The target is a DUF1795 domain-containing protein from the Bacteroidota/Chlorobiota group. Its site combines a helix, nearby loops and the face of several strands, and the binder is a 123-residue nanobody.

Target sequence: MGIWNSIFGQKAPVTLSTYENKEANYSIQYPEGWKIETDEAGVLSITSDKFKGGIFISVREGLTFPDQHMEDLILQIEHLPAEWKPRILHGVEKGIRSWYISYTASDHNLTCMSIYKRKGDRLWFVSTETETGLWKNGWNDIIKKILTSFEIASA

Starting nanobody sequence: QVQLVESGGGLVQAGGSLRLSCAASGATFNLLVMTWFRQAPGKEREFVAAVFLVLPGTTYLPSVKGRFTISRDNAKNTVYLQMSSLKPEDTAVYYCGGLAIDGRNPGDLYEYWGQGTQVTVSS

Here is the predicted structure of the unmutated complex.
């Protein structure tokens, strides 16, 4: 008797792998099997042909702009349309200042969530882009787990 | 490329005033912020003031707030630092700085600096 259905229709979990960048002193989890590339400008991308969006990481060295005014600088970088409803949250954990940004680029059907992290003269930037339909259907939890997994290692 | 040229430094008595200028030229369209820093002998370079170019705003080192005013002349791509009530401890080389970005990637922040202009405040 086939009454014991396998519960078809439950989503398979997304398996996460770890990427480590020893030169830039960070690690992050990402979906297993996604492609990792670095462009000539040093921007790391983690993408899949079957996913509209991705994970993008860069590191800036030697930043002289004062730490206490970073939110104002981030607003200059992220001068986003008000209709995208951008939000910036600030936190400090273990001596590392962090700014979390989220918005929905409605004209591109993308939901974006990003982190800026600052320690001394170094700035890490992690950006994620997710098709908004996927975001609403479970990818929000996956993206938040990915962003929470971003760790800055000791030099 | 962006070039920054300072002017207006000099010798002034305590309590006096000076106005520094910083003219920006070249590919200025990507500038986000123009700044003033200063460096006194034997000291590290210190932030003084910033004017934000995309969304309006200014910010200051607390010890100069109320005495110094940063401003911008949009027509001339020039930023000014009006310094008033000058003190001997304001003596330093003042540097104009600029931060630019290509796109939205902070890894592509570019810093530009002027040559510096000396400000000396005598007792």
């Amino acid at each position: 008797m086939g009454i014991w259905n396998s519960i078809f229709g439950q989503k398979a979990p997304v398996t996460l792998s770890t990427y480590e960048n020893k030169e830039a002193n960070y690690s992050i989890q990402y979906p297993e099997g996604w492609k990792i590339e670095t462009d000539e400008a040093g921007v790391l991308s983690i993408t899949s042909d079957k996913f509209k969006g991705g994970i993008f990481i860069s590191v800036r060295e030697g930043l002289t702009f004062p730490d206490q005014h970073m939110e104002d600088l981030i607003l200059q970088i992220e001068h986003l349309p008000a209709e995208w409803k951008p939000r910036i949250l600030h936190g400090v954990e273990k001596g590392i200042r962090s700014w979390y940004i989220s918005y929905t680029a409605s004209d591109h059907n993308l939901t974006c969530m990003s982190i800026y992290k600052r320690k001394g003269d170094r700035l890490w930037f992690v950006s994620t882009e997710t098709e908004t339909g996927l975001w609403k259907n479970g990818w929000n939890d996956i993206i938040k787990k990915i962003l929470t997994s971003f760790e800055i290692a000791s030099a | 490329q962006v070039q920054l040229v300072e002017s207006g430094g000099g010798l002034v008595q305590a309590g006096g005033s000076l106005r520094l200028s910083c003219a920006a030229s070249g590919a200025t369209f990507n500038l986000l912020v123009m700044t003033w820093f200063r460096q006194a002998p034997g000291k590290e370079r210190e932030f003084v003031a910033a004017v934000f170019l995309v969304l309006p705003g200014t910010t200051y080192l607390p010890s100069v707030k109320g005495r110094f005013t940063i401003s911008r002349d949009n027509a001339k791509n020039t930023v000014y630092l009006q310094m008033s009530s000058l003190k001997p401890e304001d003596t330093a080389v003042y540097y104009c700085g600029g931060l630019a970005i290509d796109g939205r990637n902070p890894g592509d922040l570019y810093e530009y600096w002027g040559q510096g202009t000396q400000v000396t405040v005598s007792s």

All structures and mutation effects described here are computational predictions, not measurements. Residues are numbered sequentially along each chain, without an antibody numbering scheme, and every mutation is in the binder.

## Variant 1

Phe52 to Tyr in CDR2, together with Ile101 to Arg in CDR3, is predicted to bind more tightly. Tyr52 keeps the ring packing against target Phe65, Asp72 and Gln76 and adds a hydrogen bond to Asp72. Arg101 trades packing on target Ile77 for a hydrogen bond to its backbone. Elsewhere, binder Thr59 loses a hydrogen bond to target His69, and binder Arg104 a salt bridge to target Glu78. Neither mutation can be credited alone, and both are carried forward.

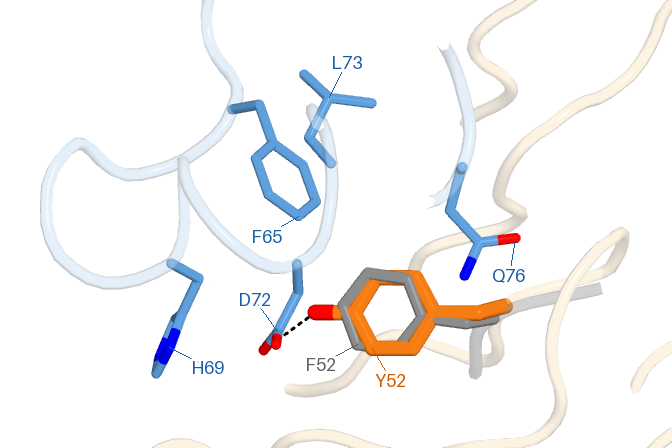
Phe52 to Tyr, with the old side chain in gray, the new one in orange, and target residues including Phe65, Asp72 and Gln76 in blue. Each close-up shows one of several predicted models, with close polar atoms joined by dashes; the text counts only contacts that most of the models share.

## Variant 2

With Gly107 to Asn in CDR3, the modelled interface deteriorates sharply. Glycine only grazes target Ser58, Arg60 and Phe125, whereas asparagine hydrogen-bonds to the backbone of target Ala41. The loop may need glycine's small size or flexibility to lie against the strands, and Gly107 stays.

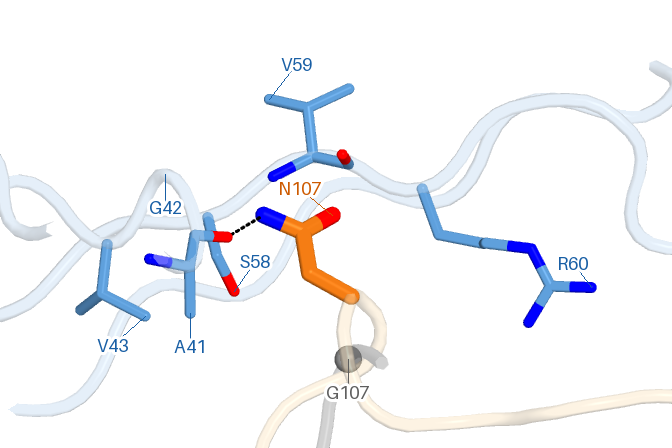
Gly107 to Asn near target Ala41, Ser58 and Arg60, with the old binder superimposed on the new pose.

## Variant 3

Asn105 to Tyr in CDR3 improves the modelled interface. Tyrosine keeps the contact with target Val43 and also reaches target Phe56, suggesting that a ring covers this hydrophobic strand surface better than a short amide. Although binder Tyr52 loses its hydrogen bond to target Asp72, this becomes the best design so far.

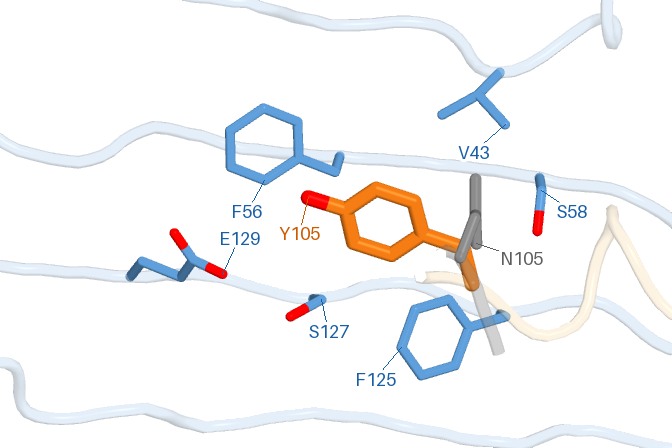
Asn105 to Tyr beside target Val43, Phe56 and Ser58.

## Variant 4

Arg101 to Val in CDR3 is predicted to bind much more weakly. Arginine lies against target Ile77 and hydrogen-bonds to its backbone, while valine, probably too short, makes no consistent target contact. Among other gains and losses, binder Tyr105 leaves target Phe56. Arg101 is retained.

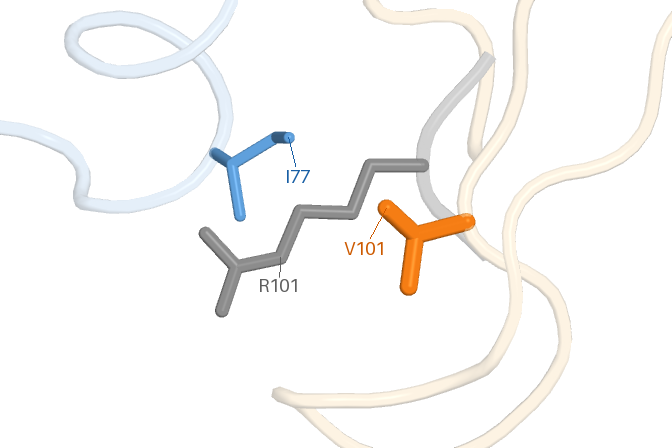
Arg101 to Val beside target Ile77.

## Variant 5

Thr59 to Tyr in CDR2 makes the modelled interface deteriorate markedly. Both side chains rest against target His69, so the contacts do not explain the loss. Threonine stays.

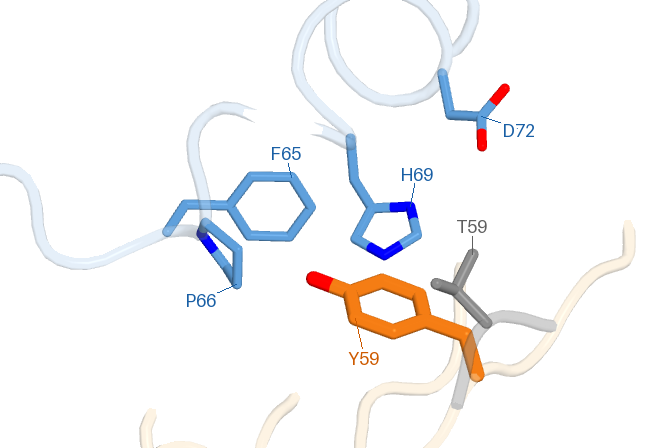
Thr59 to Tyr near target Pro66, His69 and Asp72.

## Variant 6

Combining Asp108 to Ile and Leu109 to Tyr in CDR3 gives far weaker predicted binding. Asp108 only brushes target Ala41 and Val43, whereas isoleucine packs against target Val43 and Ser58. Position 109 switches from target Ile77 to target Arg60, Leu63 and Leu123. Losing the aliphatic contact with the helix may outweigh the new packing, but the two effects cannot be separated. Neither mutation is kept.

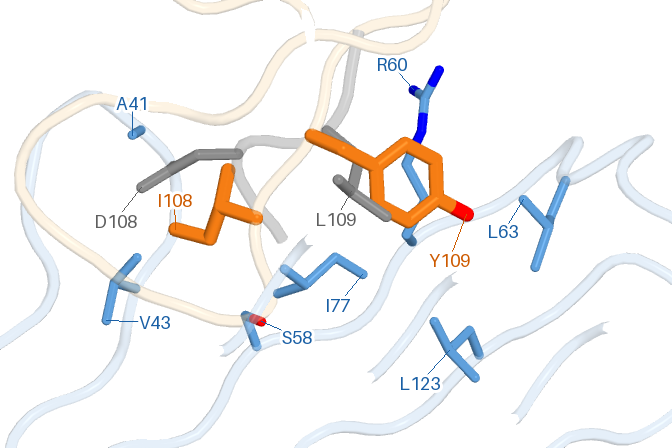
Asp108 to Ile and Leu109 to Tyr among target Val43, Ser58, Arg60, Leu63, Ile77 and Leu123.

## Variant 7

When Leu53 to Ser accompanies Val54 to Tyr in CDR2, the modelled interface deteriorates severely. Beforehand, Leu53 has only slight contact with target Gln76, while Val54 sits against target Gln76 and His79 and hydrogen-bonds to Gln76 through its own backbone. The variant cannot be placed reliably on the target, so its contacts offer no explanation, and both mutations are dropped.

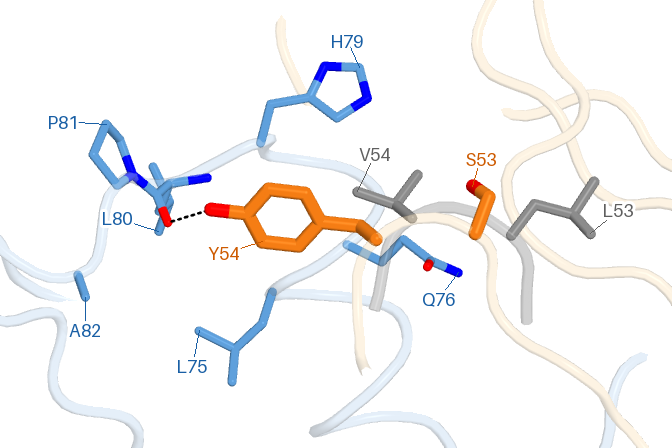
Leu53 to Ser and Val54 to Tyr near target Leu75, Gln76 and His79.

## Variant 8

Tyr52 to Leu in CDR2 plus Tyr105 to Asn in CDR3 is predicted to bind far more weakly. The pair removes one ring from target Phe65, Asp72 and Gln76 and another from target Val43 and Phe56. No dependable binding arrangement emerges, perhaps because two separate patches lose aromatic packing at once. Both tyrosines remain.

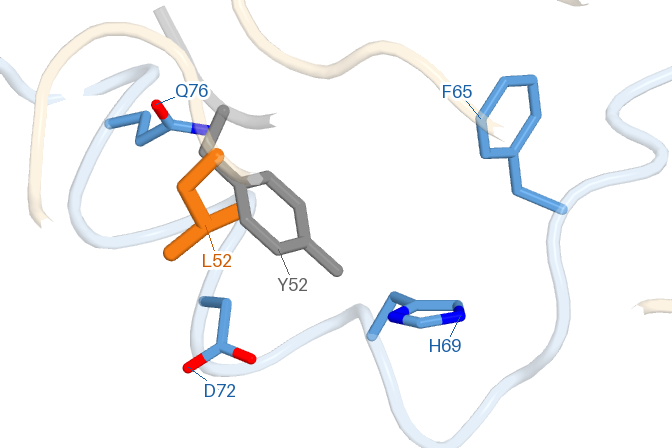
Tyr52 to Leu near target Phe65, Asp72 and Gln76.

## Variant 9

Val54 to Phe in CDR2 weakens predicted binding. The backbone hydrogen bond to target Gln76 and the contact with target His79 persist, but packing against Gln76 disappears. A flat ring seems to fit here less well than branched valine, which is kept.

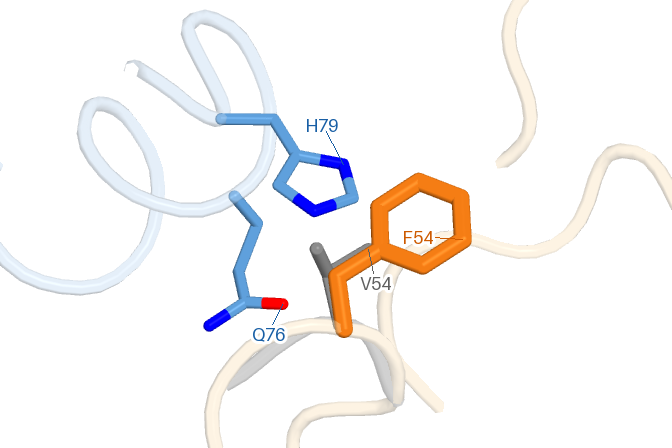
Val54 to Phe beside target Gln76 and His79.

## Variant 10

Thr59 to Asp in CDR2 leaves predicted binding essentially unchanged. Aspartate still touches target His69 and adds a hydrogen bond to it, but also brings a negative charge close to target Asp72. These effects may cancel, and the mutation is not adopted.

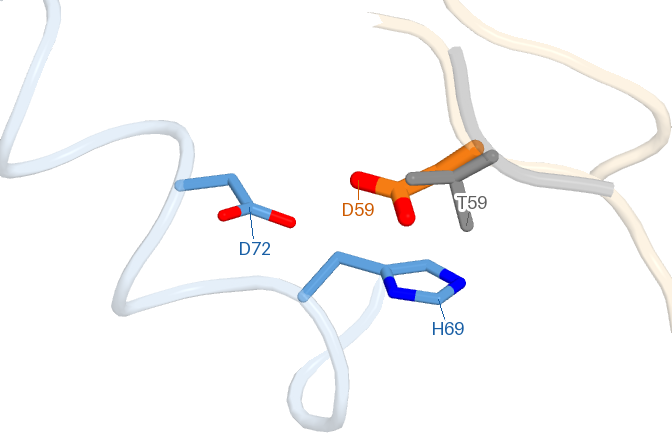
Thr59 to Asp beside target His69 and Asp72.

## Variant 11

With Val54 to His in CDR2, the nanobody is predicted to bind much more weakly. Like phenylalanine, histidine keeps the backbone hydrogen bond to target Gln76 and the contact with target His79 but no longer packs on Gln76. Its polarity could add a further penalty. Valine again stays.

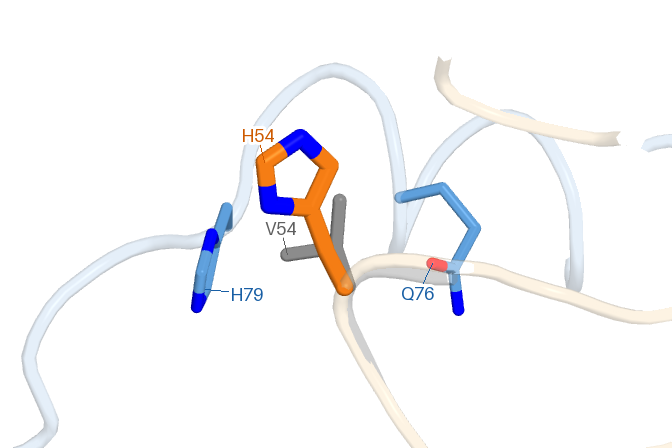
Val54 to His beside target Gln76 and His79.

## Variant 12

Reverting both Tyr52 to Phe in CDR2 and Tyr105 to Asn in CDR3 makes the modelled interface deteriorate. Phe52 packs against the same target residues as tyrosine, while Asn105 gives up target Phe56 and hydrogen-bonds to target Ser58. The loss is milder than in variant 8, which differs only in having Leu52, suggesting that a ring matters at that position. Neither reversion is kept.

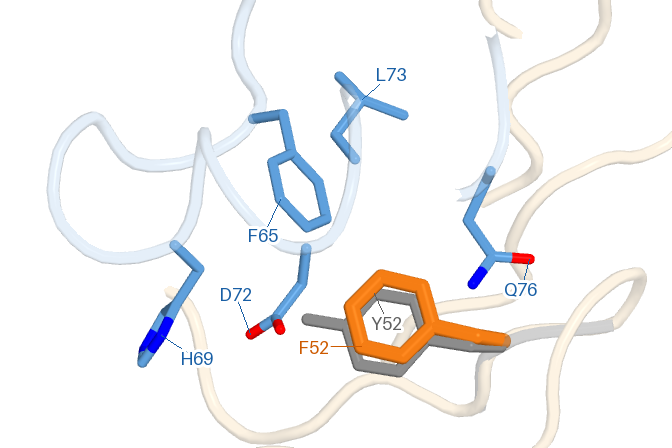
Tyr52 to Phe near target Phe65, Asp72 and Gln76.

## Variant 13

Val54 to Ile in CDR2 is predicted to bind about as tightly as the best design so far. Isoleucine preserves the backbone hydrogen bond to target Gln76 and packs against both Gln76 and His79, consistent with a preference for branched aliphatic side chains. With no clear gain, Val54 is retained.

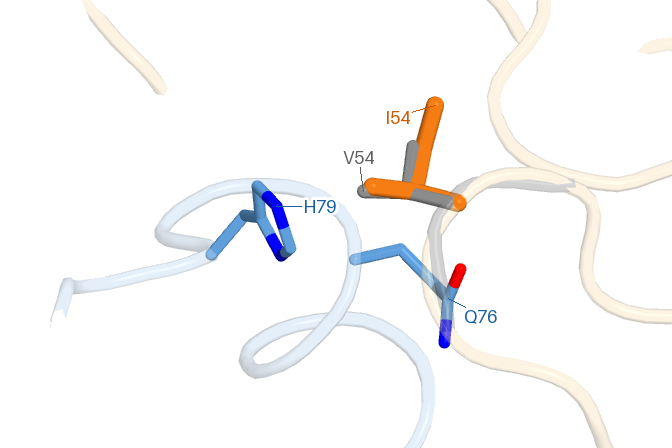
Val54 to Ile beside target Gln76 and His79.

## Variant 14

After Thr35 to Asn in CDR1, the modelled interface is about as good as before. Packing against target Phe65 fades to a marginal contact, while binder Tyr52 regains its hydrogen bond to target Asp72. The threonine contact appears either minor or compensated, and the mutation is not carried forward.

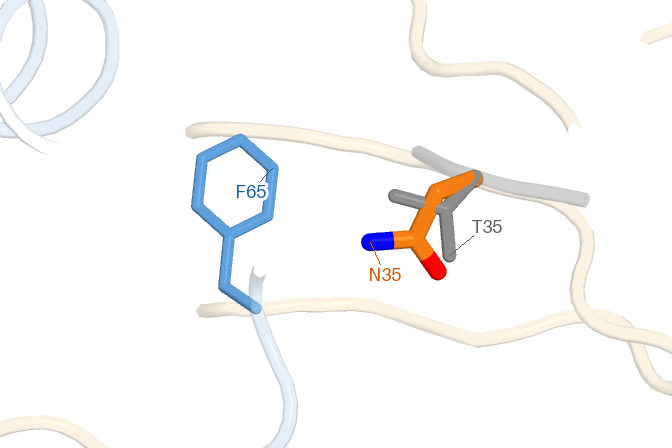
Thr35 to Asn beside target Phe65.

## Variant 15

Tyr52 to Leu with Leu55 to Asn, both in CDR2, is predicted to bind more weakly. Leu52 still meets target Asp72 and Gln76 but misses Phe65. Asn55 keeps the backbone hydrogen bond to target Gln76, yet replaces packing on target Leu75 and His79 with a hydrogen bond to the Leu75 backbone. Reduced nonpolar contact at either position could be responsible, and both mutations are discarded.

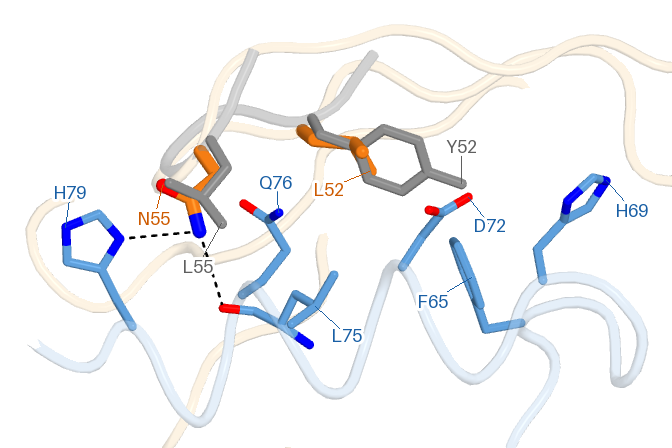
Tyr52 to Leu and Leu55 to Asn among target Phe65, Asp72, Leu75, Gln76 and His79.

## Variant 16

Glu111 to Leu in CDR3 improves the modelled interface. Glutamate touches target Leu63 and Thr64 and hydrogen-bonds to the side chain and backbone of Thr64, whereas leucine contacts only Leu63. Binder Val33, Phe47 and Leu99 gain packing on target Leu73, Phe65 and Ile77, respectively, while binder Thr35, Leu55 and Trp113 lose contacts. Placing a nonpolar side chain beside target Leu63 may avoid the cost of partly burying a charge and let the surfaces repack. Leu111 is kept.

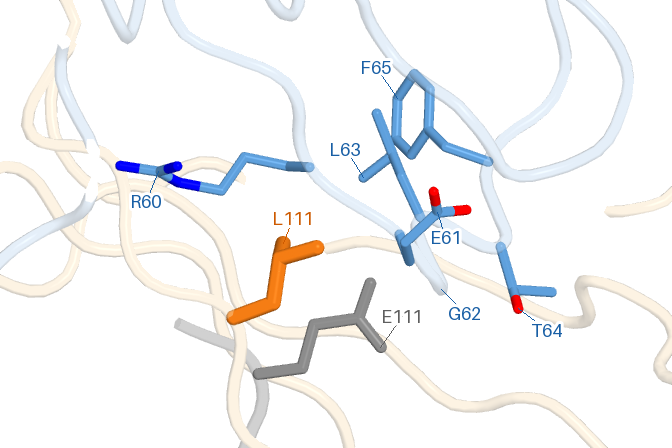
Glu111 to Leu near target Arg60, Leu63 and Thr64.

## Final design

The best design overall is variant 16, which carries Phe52 to Tyr, Ile101 to Arg, Asn105 to Tyr and Glu111 to Leu. It is predicted to bind far more tightly than the starting nanobody, and its interface is modelled with confidence.

Final sequence: QVQLVESGGGLVQAGGSLRLSCAASGATFNLLVMTWFRQAPGKEREFVAAVYLVLPGTTYLPSVKGRFTISRDNAKNTVYLQMSSLKPEDTAVYYCGGLARDGRYPGDLYLYWGQGTQVTVSS

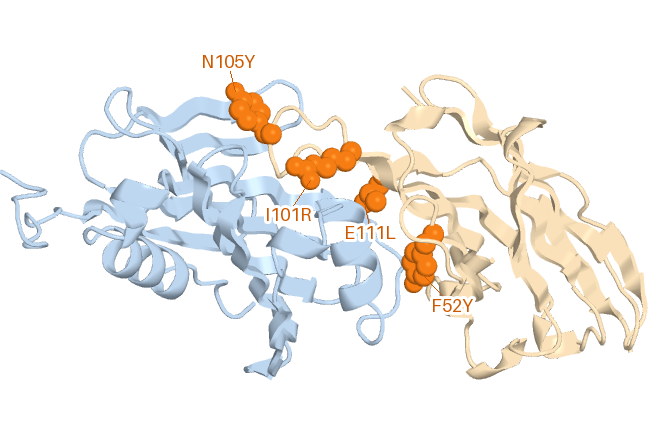
The final complex, with the target in pale blue, the binder in pale orange and the side chains that differ from the start as orange spheres.

## What the target favors

Around the target helix and Phe65, the predictions favor an aromatic ring at binder position 52, valine or isoleucine at 54, and a long hydrogen-bond donor such as arginine at 101 to reach the backbone of target Ile77. The backbones of binder residues 54 and 55 hold target Gln76. Over the strands, the predictions favor tyrosine at binder position 105, against target Phe56, and glycine at 107. Beside target Leu63, they prefer leucine to glutamate at binder position 111.

In the binder, Asn35 and Asp59 are tolerated without predicted benefit. The predictions argue against rings at 54, Tyr59, Val101, Asn107, the Ile108 and Tyr109 pair, and the tested combinations containing Leu52. An extra hydrogen bond alone is a poor guide to predicted binding at this site, where well-fitted nonpolar packing often appears to matter more.